Recognition of a Salmonella Large Repetitive Protein by a Nanobody

A proline in a surface loop was the most distinctive residue of this site on the large repetitive protein of Salmonella enterica. Beside it ran strands rich in threonine and other small residues. All the structures and binding outcomes described here came from computation, and none was measured.

The target, possibly a single domain of the protein: MPKNVVISEDGASISGTAEPGSAITIATPDGTPLGSGKADGEGHFTLPLVPAQTNGEQVTVTATDSANNVSPPTTAQAPRYHRPG

The starting nanobody: QVQLQESGGGLVQAGGSLRLSCAASGRTDGIFAMGWFRQAPGTEREFVAAIFLLGGPPYYADSVKGRFTISIDKAKNTVYLQMNSLKPEDTAVYYCAAAEPTEDQEIYLYWGQGTQVTVSS

Folding the sequences together gives this model.
Amino acid sequence: MPKNVVISEDGASISGTAEPGSAITIATPDGTPLGSGKADGEGHFTLPLVPAQTNGEQVTVTATDSANNVSPPTTAQAPRYHRPG
Amino acid sequence: QVQLQESGGGLVQAGGSLRLSCAASGRTDGIFAMGWFRQAPGTEREFVAAIFLLGGPPYYADSVKGRFTISIDKAKNTVYLQMNSLKPEDTAVYYCAAAEPTEDQEIYLYWGQGTQVTVSS
């Protein structure tokens, strides 16, 4: 259900689209919570990831609508953070 | 400041059931997830279950899947852990925990005092 899910280059935020007003939850595949919030009236969300995800990890994103229907998870991959040396 | 108050622990025979409750109070508007951990003497605290306050799937440790169910009453900021088919290995102090966004590496910032669950054989 969540679409166009993208984690920022610094790993500190995640964005995408879902049903307007739906609750967005972000966790690791093993259930560690990373963030949550709501999609706006146009279905857009941009939420912080705390802690930032910088090692190419997969995260899962679900949307839950007002009728309490939980979407299948959408997987996004975190960036690999590189330090020029 | 968030306060977490557990209740529902006690002594139960193997195969029995208990239901734990944890009520969150104080400045709860930053809490986005709540969960349960447990610790038996001489062991590290282990994850049991977690749930998001806004909705989403619950998460369980493999050792409790199919026997424990976490649920939430959002109007009361209260999370419940229904523990069925209890085994002596489930004996532990059960802690309620709540997650808030933070720059620290610890996700769960708030902890209850713990409630003892003892499962007799």
């Amino acid at each position: 259900m969540p679409k166009n899910v993208v984690i920022s280059e610094d790993g500190a935020s995640i964005s995408g689209t879902a049903e307007p007003g739906s609750a967005i939850t972000i966790a690791t595949p093993d259930g560690t919570p990373l963030g949550s919030g709501k999609a706006d009236g146009e279905g857009h969300f941009t939420l912080p990831l705390v802690p930032a995800q910088t090692n190419g990890e997969q995260v899962t994103v679900t949307a839950t609508d007002s009728a309490n229907n939980v979407s299948p998870p959408t997987t996004a991959q975190a960036p690999r953070y590189h330090r020029p040396g | 400041q968030v306060q977490l108050q557990e209740s529902g622990g006690g002594l139960v025979q193997a195969g029995g059931s208990l239901r734990l409750s944890c009520a969150a109070s104080g400045r709860t508007d930053g809490i986005f997830a709540m969960g349960w951990f447990r610790q038996a003497p001489g062991t590290e605290r282990e994850f049991v279950a977690a749930i998001f306050l806004l909705g989403g799937p619950p998460y369980y440790a493999d050792s409790v899947k199919g026997r424990f169910t976490i649920s939430i009453d959002k109007a009361k900021n209260t999370v419940y852990l229904q523990m069925n088919s209890l085994k002596p290995e489930d004996t532990a102090v059960y802690y309620c925990a709540a997650a808030e966004p933070t720059e620290d590496q610890e996700i769960y910032l708030y902890w209850g005092q713990g409630t003892q669950v003892t499962v007799s054989s």

Residues are numbered sequentially along each chain, without an antibody numbering scheme. The proline, target Pro33, was surrounded by binder Phe32 and Ala33 from CDR1, Phe52 from CDR2, and Ile107 and Tyr108 from CDR3. Each candidate was made from the best design so far, called the parent sequence, and compared with it.

1. Tyr108Ala removed a CDR3 ring that lay against target Pro33. What happened to predicted binding was that it fell. The candidate could not be placed reliably on the target, which suggested that a methyl group was too small to cover this side of the proline.

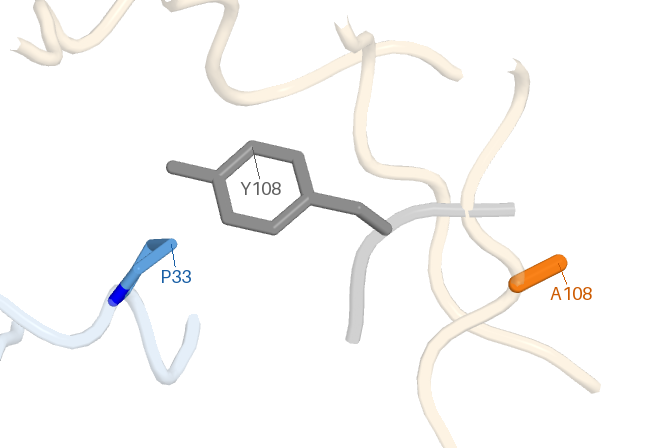
Tyr108Ala is overlaid on the parent pose, with the old side chain in gray, the new one in orange and target Pro33 in blue. The close-ups each come from a single predicted structure, whose polar contacts are dashed; the text follows the consensus of the predictions, so the two can differ.

2. Gly56Pro replaced a CDR2 glycine whose backbone was hydrogen-bonded to target Thr64. Carrying it, the nanobody was predicted to be a weaker binder than the parent sequence. No dependable complex emerged. Proline lacks an amide hydrogen and restricts the backbone, so it may have disturbed the turn that glycine allowed.

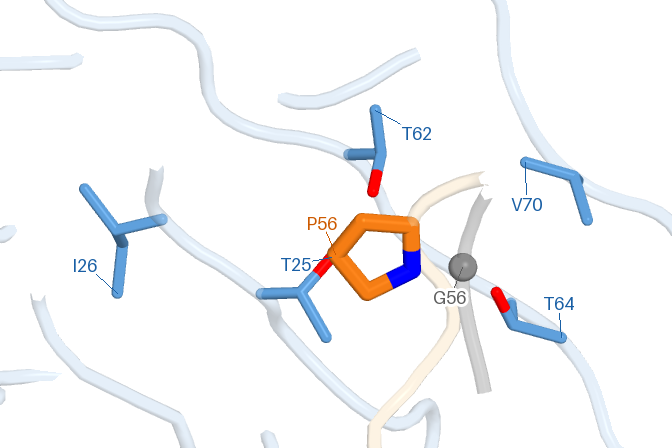
Gly56Pro is overlaid on the parent pose near target Thr25, Thr62, Thr64 and Val70.

3. Phe52Leu exchanged the CDR2 ring that rested on target Thr25, Ala27 and Pro33 for a branched aliphatic group. The computed affinity went down, and the binding mode became uncertain. Leucine is also hydrophobic, but it probably could not span these residues as a flat ring did.

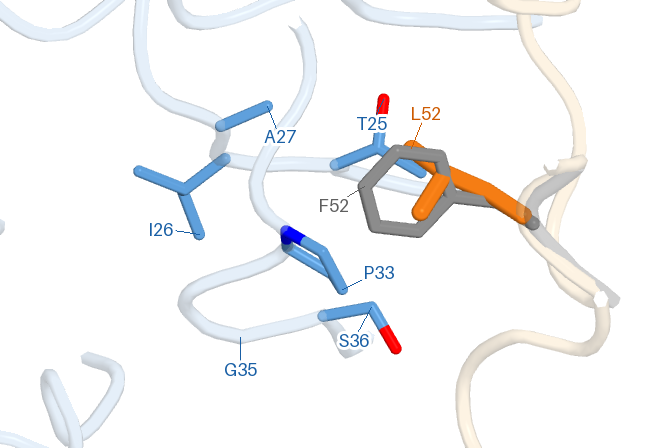
Phe52Leu is overlaid on the parent pose beside target Thr25, Ala27, Pro33 and Ser36.

4. Gly56Arg + Pro57Ser + Ile107Leu altered two binder loops. Gly56 had bonded through its backbone to target Thr64, Pro57 had leaned on target Thr62, and Ile107 had met target Pro33 and Pro51. With these replacements, predicted binding declined. No trustworthy arrangement was found, and the loss could not be assigned to any one change.

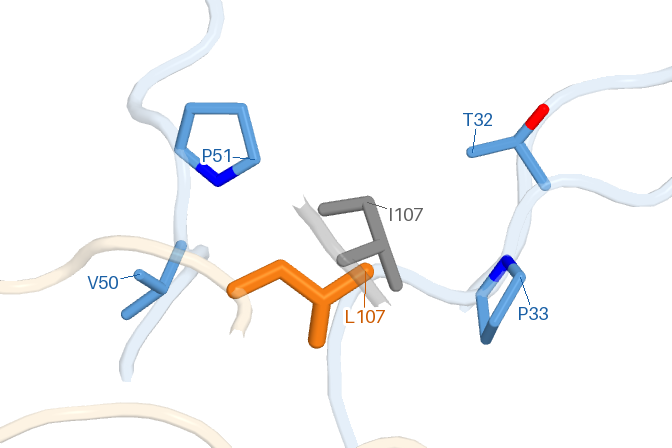
Ile107Leu is overlaid on the parent pose among target Thr32, Pro33, Val50 and Pro51.

5. Ala99Ile enlarged a CDR3 residue that only grazed target Pro33. With isoleucine there, the nanobody was expected to bind less well than the parent sequence. Its position on the target was unresolved. Isoleucine branches next to the backbone, and that shape may have fitted poorly beside the proline.

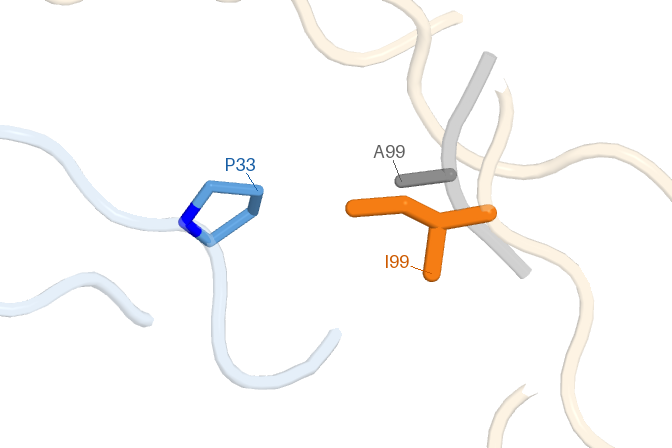
Ala99Ile is shown beside target Pro33.

6. Leu54Phe + Pro101Ile + Tyr108Arg changed the binder's Leu54, which lay on target Ser36 and Gly37, its Pro101, which brushed target Val50, and its Tyr108, which met target Pro33. The affinity prediction was unfavorable, and no clear complex formed. Putting a charge beside the proline was one possible cause, but the effects could not be separated. The starting design remained the parent sequence.

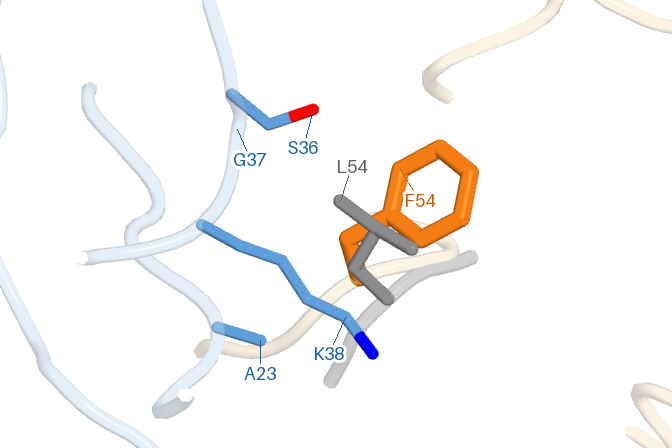
Leu54Phe is overlaid on the parent pose near target Ala23, Ser36, Gly37 and Lys38.

7. Ala50Ser + Pro58Thr + Ala99His replaced two CDR2 residues that had no lasting target contact, along with the CDR3 alanine at the edge of target Pro33. What happened to modelled binding was that it rose, and this candidate became the parent sequence. Binder Ser50 formed a hydrogen bond to the backbone of target Gly31. His99 rested on target Pro33 and bonded to the backbone of target Pro33 and Val50, while Thr58 made no steady contact. Elsewhere, binder Gln105 reached target Pro51. Engaging the target's exposed backbone plausibly helped, although no single replacement could be credited.

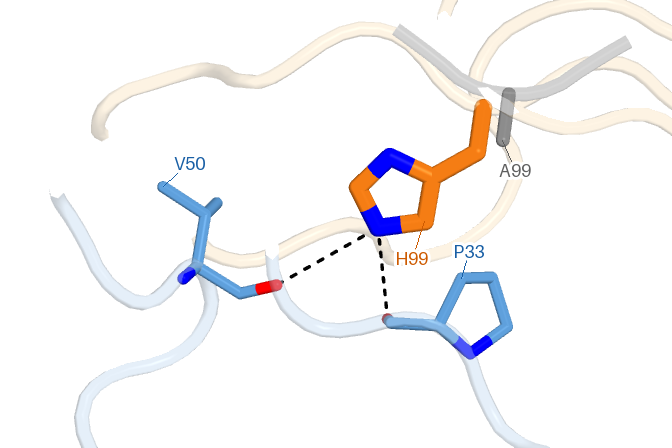
Ala99His is shown with target Pro33 and Val50.

8. Tyr108Leu put an aliphatic side chain in place of the ring on target Pro33. Carrying it, the nanobody was predicted to bind about as well as the parent sequence, which was retained. Leu108 had no stable contact, and the His99 hydrogen bonds and the Gln105 contact with target Pro51 disappeared. In exchange, binder Phe47 met target Gly31, binder Pro57 met target Val70, and binder Tyr59 hydrogen-bonded to target Thr60. These gains apparently offset the losses, so the tyrosine was dispensable in this background.

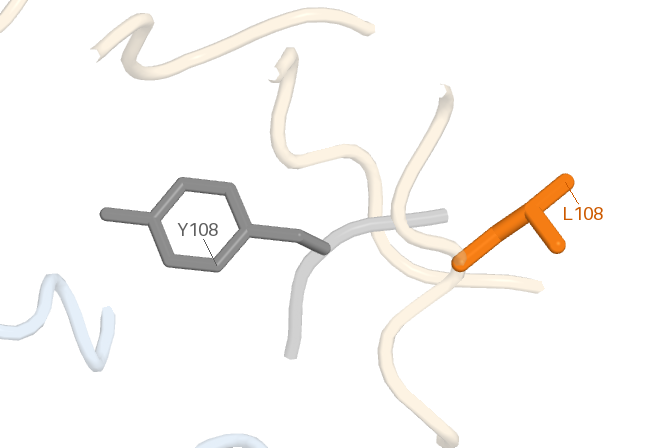
Tyr108Leu is shown with the parent laid onto the new pose and no target residue near enough to draw.

9. His99Phe removed the imidazole that lay on target Pro33 and bonded to the backbone of target Pro33 and Val50. The computed affinity went up, and the replacement was carried forward. Phe99 packed against target Thr32 and Pro33. The binder's framework Phe47 gained target Gly31 and its Pro57 gained target Val70, while its Ile107 left target Thr32. The histidine's hydrogen bonds were evidently not required. Taken with the isoleucine result, this suggested that the position suited a flat ring, preferably a nonpolar one.

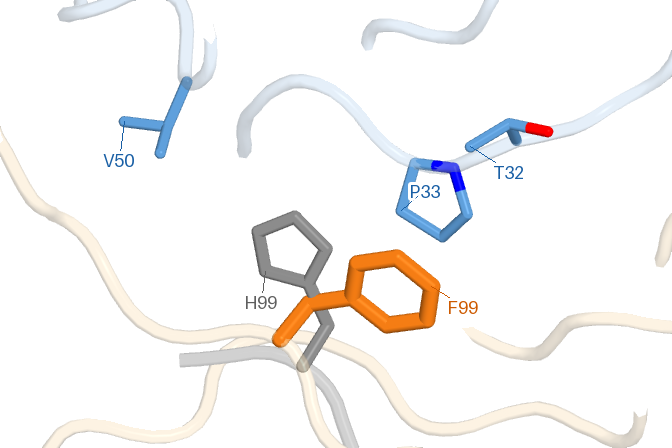
His99Phe is shown with target Thr32, Pro33 and Val50.

10. Gly56Ile added a side chain to a glycine that by now only skimmed target Thr25, Thr64 and Val70. Predicted binding dropped steeply, and no reliable placement remained. As with proline and the combination containing arginine, the likely difficulty was that this turn needed the small size or backbone freedom of glycine.

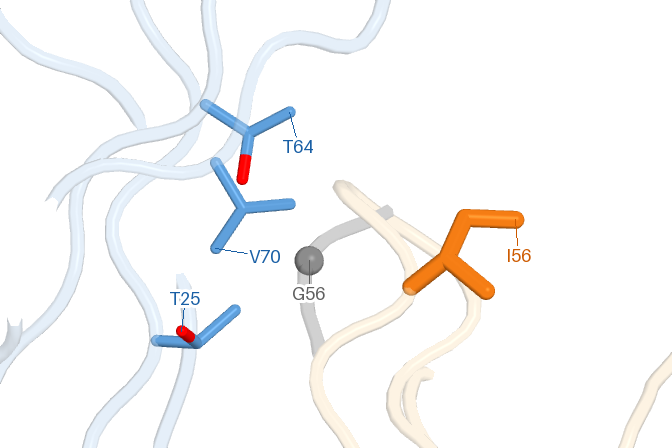
Gly56Ile is shown near target Thr25, Thr64 and Val70.

11. Pro101Ile, this time alone, changed the CDR3 residue that brushed target Val50. With it, the nanobody was expected to bind much like the parent sequence, and the replacement was not kept. Ile101 and binder Gln105 both reached target Pro48, binder Ile107 met target Val50, and binder Phe47 met target Thr32. However, binder Phe32 lost target Pro33. Added contact at the rim may merely have balanced that loss at the center.

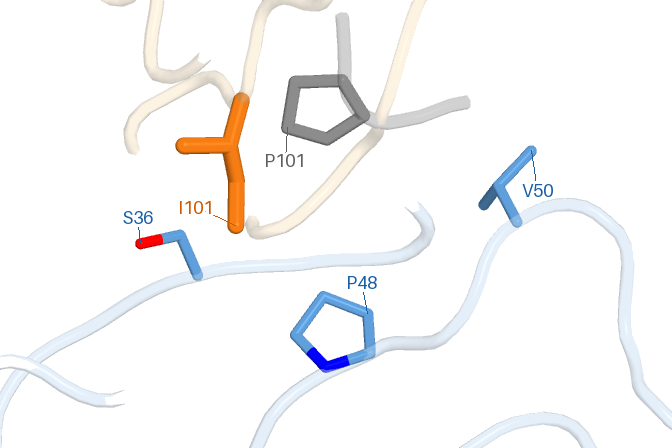
Pro101Ile is shown with target Ser36, Pro48 and Val50.

12. Phe52Trp enlarged the ring that now covered target Thr25, Pro33 and Ser36. The affinity prediction was far lower, and the complex was no longer well defined. Tryptophan preserved aromatic character, so the probable fault was an indole too large for the space.

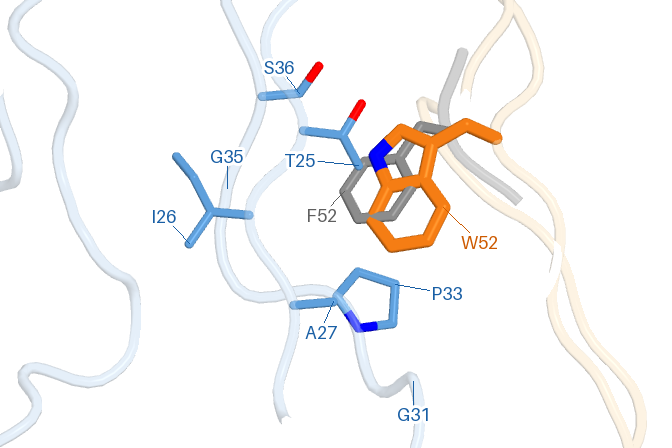
Phe52Trp is shown among target Thr25, Ala27, Gly31, Pro33 and Ser36.

13. Phe52Leu was made again in the current parent sequence, where the ring contacted target Thr25, Pro33 and Ser36. Carrying it, the nanobody was predicted to be a much weaker binder. It again lacked a convincing binding mode. The replacements acquired at binder positions 50, 58 and 99 apparently could not make up for the missing ring.

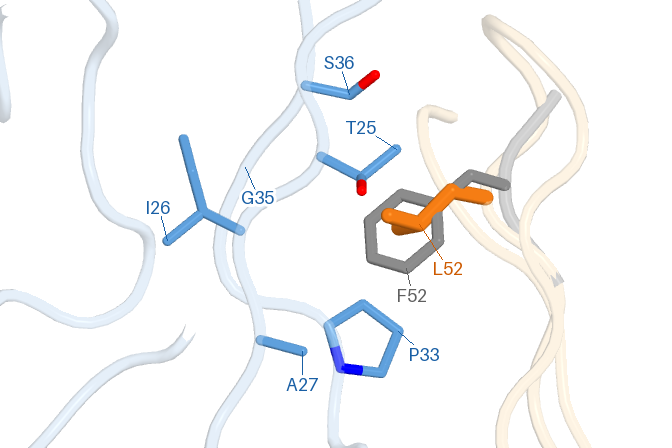
Phe52Leu is overlaid on the current parent pose beside target Thr25, Ala27, Pro33 and Ser36.

14. Tyr59Asn shortened a CDR2 side chain that lay across target Ala27 and Gly31. What happened to computed binding was that it decreased. Asn59 kept the contact with Gly31 but not with Ala27, and binder Pro57 came away from target Thr62. A small polar amide probably covered this open surface less well than a broad ring.

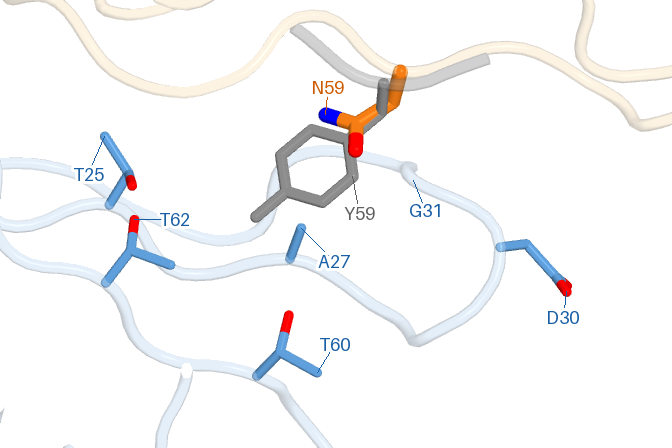
Tyr59Asn is shown near target Ala27, Asp30, Gly31, Thr60 and Thr62.

15. Phe32Asp put an acid in place of the CDR1 ring that stretched along target Pro33, Leu34, Gly35 and Ser36. The modelled affinity went down. Asp32 made only glancing contact with target Gly35 and Ser36, and binder Ser50 lost its packing on target Pro33, although binder Ile107 gained target Val50. Reduced coverage and the cost of partly burying a charge were both plausible causes.

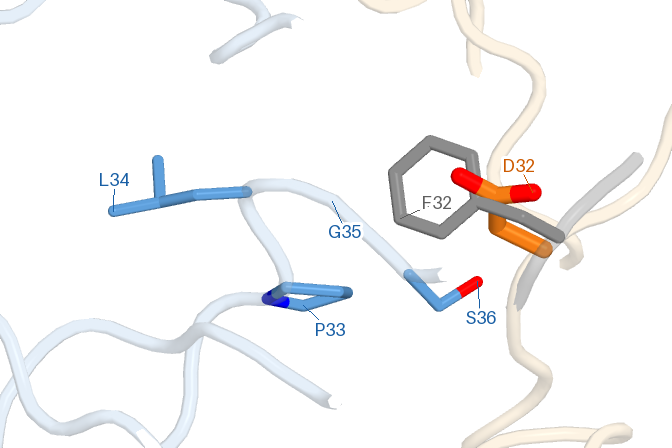
Phe32Asp is shown along target Pro33, Leu34, Gly35 and Ser36.

16. Phe52Ser substituted a small hydroxyl side chain for the ring on target Thr25, Pro33 and Ser36. Predicted binding fell sharply, and the candidate found no settled position. Serine presumably left this patch uncovered, consistent with a need for the size and shape of phenylalanine.

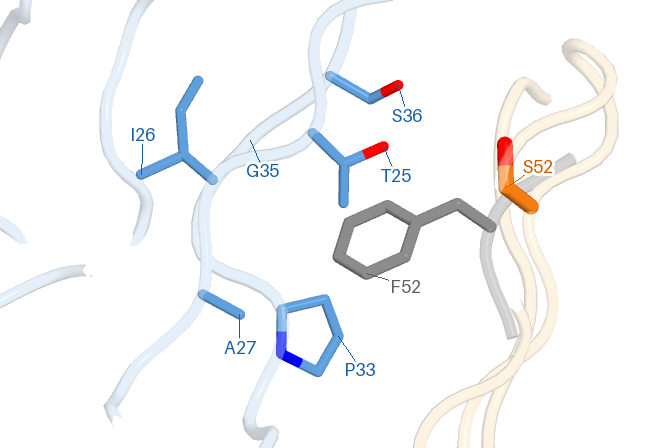
Phe52Ser is shown with target Thr25, Ala27, Pro33 and Ser36.

17. Phe52Leu + Leu54Thr + Thr102Tyr changed the same ring together with binder Leu54, which rested on target Ser36, Gly37 and Lys38, and binder Thr102, which scarcely reached target Val50. Carrying all three, the nanobody was expected to bind far more weakly than the parent sequence. No credible complex was obtained. Phe52Leu alone had caused a large predicted loss, so little could be inferred about its companions except that they did not rescue it.

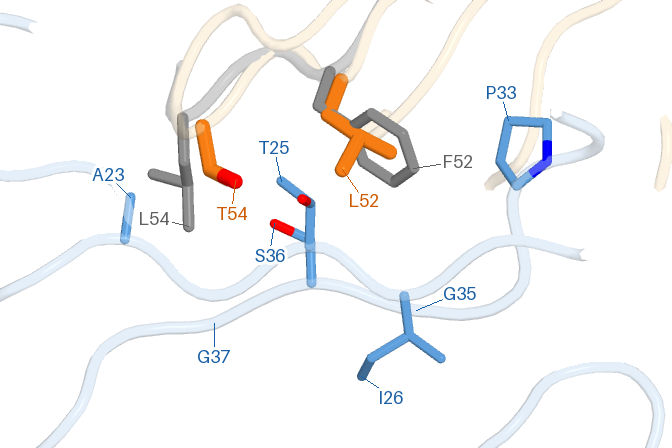
Phe52Leu + Leu54Thr is overlaid on the parent pose near target Thr25, Pro33, Ser36 and Gly37.

18. Glu100Ser removed a CDR3 carboxylate from a residue in marginal contact with target Val50. The computed affinity rose greatly, and this candidate became the parent sequence. Ser100 itself had no steady target contact, but binder Phe32 and Gln105 both closed onto target Val50. The contacts did not fully explain so large a gain. Removing a long, charged side chain may have let its neighbors approach the nonpolar valine.

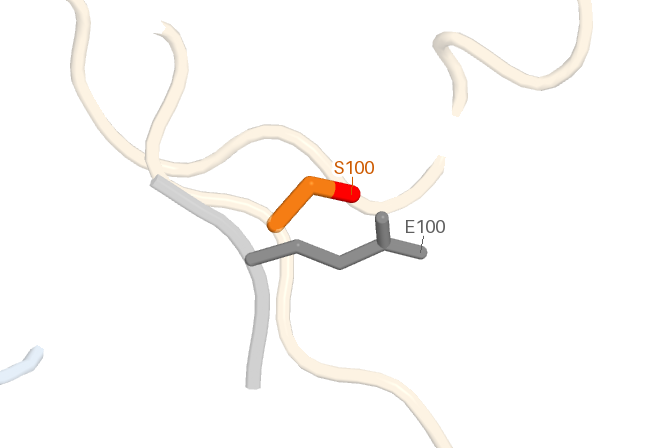
Glu100Ser is shown with no target residue close enough to draw.

The best design overall carried Ala50Ser + Pro58Thr + Ala99Phe + Glu100Ser. It was predicted to bind far better than the starting nanobody, and its interface was modelled with confidence.

Its sequence: QVQLQESGGGLVQAGGSLRLSCAASGRTDGIFAMGWFRQAPGTEREFVASIFLLGGPTYYADSVKGRFTISIDKAKNTVYLQMNSLKPEDTAVYYCAAFSPTEDQEIYLYWGQGTQVTVSS

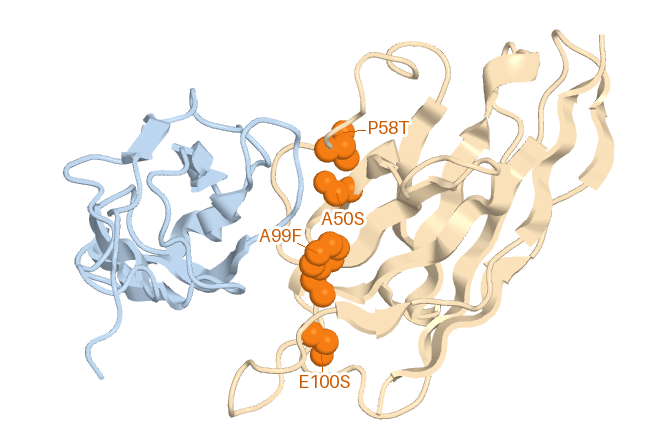
The final complex is shown with the target in pale blue, the binder in pale orange and the side chains that differ from the start as orange spheres.

The predictions favored a binder that enclosed target Pro33 with phenyl rings at positions 32, 52 and 99, supported by Ala33. Position 52 appeared especially strict, accepting neither leucine, serine nor tryptophan. Position 99 did better with phenylalanine than with histidine, despite the loss of hydrogen bonds. Around this core, the favored CDR2 kept glycine at 56 and tyrosine at 59, the latter covering target Ala27 and Gly31. Binder Ser50 bonded to the backbone of target Gly31, with framework Phe47 alongside. Binder Leu54 lay on target Gly37 and Lys38, and binder Pro57 on target Thr62 and Val70, although these supporting residues were never tested singly.

On the CDR3 side, the predictions favored a small, neutral residue at 100, with target Val50 met by binder Phe32, Pro101, Gln105 and Tyr108. This edge was more forgiving, tolerating isoleucine at 101 or leucine at 108. The features to avoid were an acid at 32 or 100, a side chain at 56, a change of size or shape at 52, isoleucine at 99, and much smaller residues in place of the tyrosines at 59 and 108.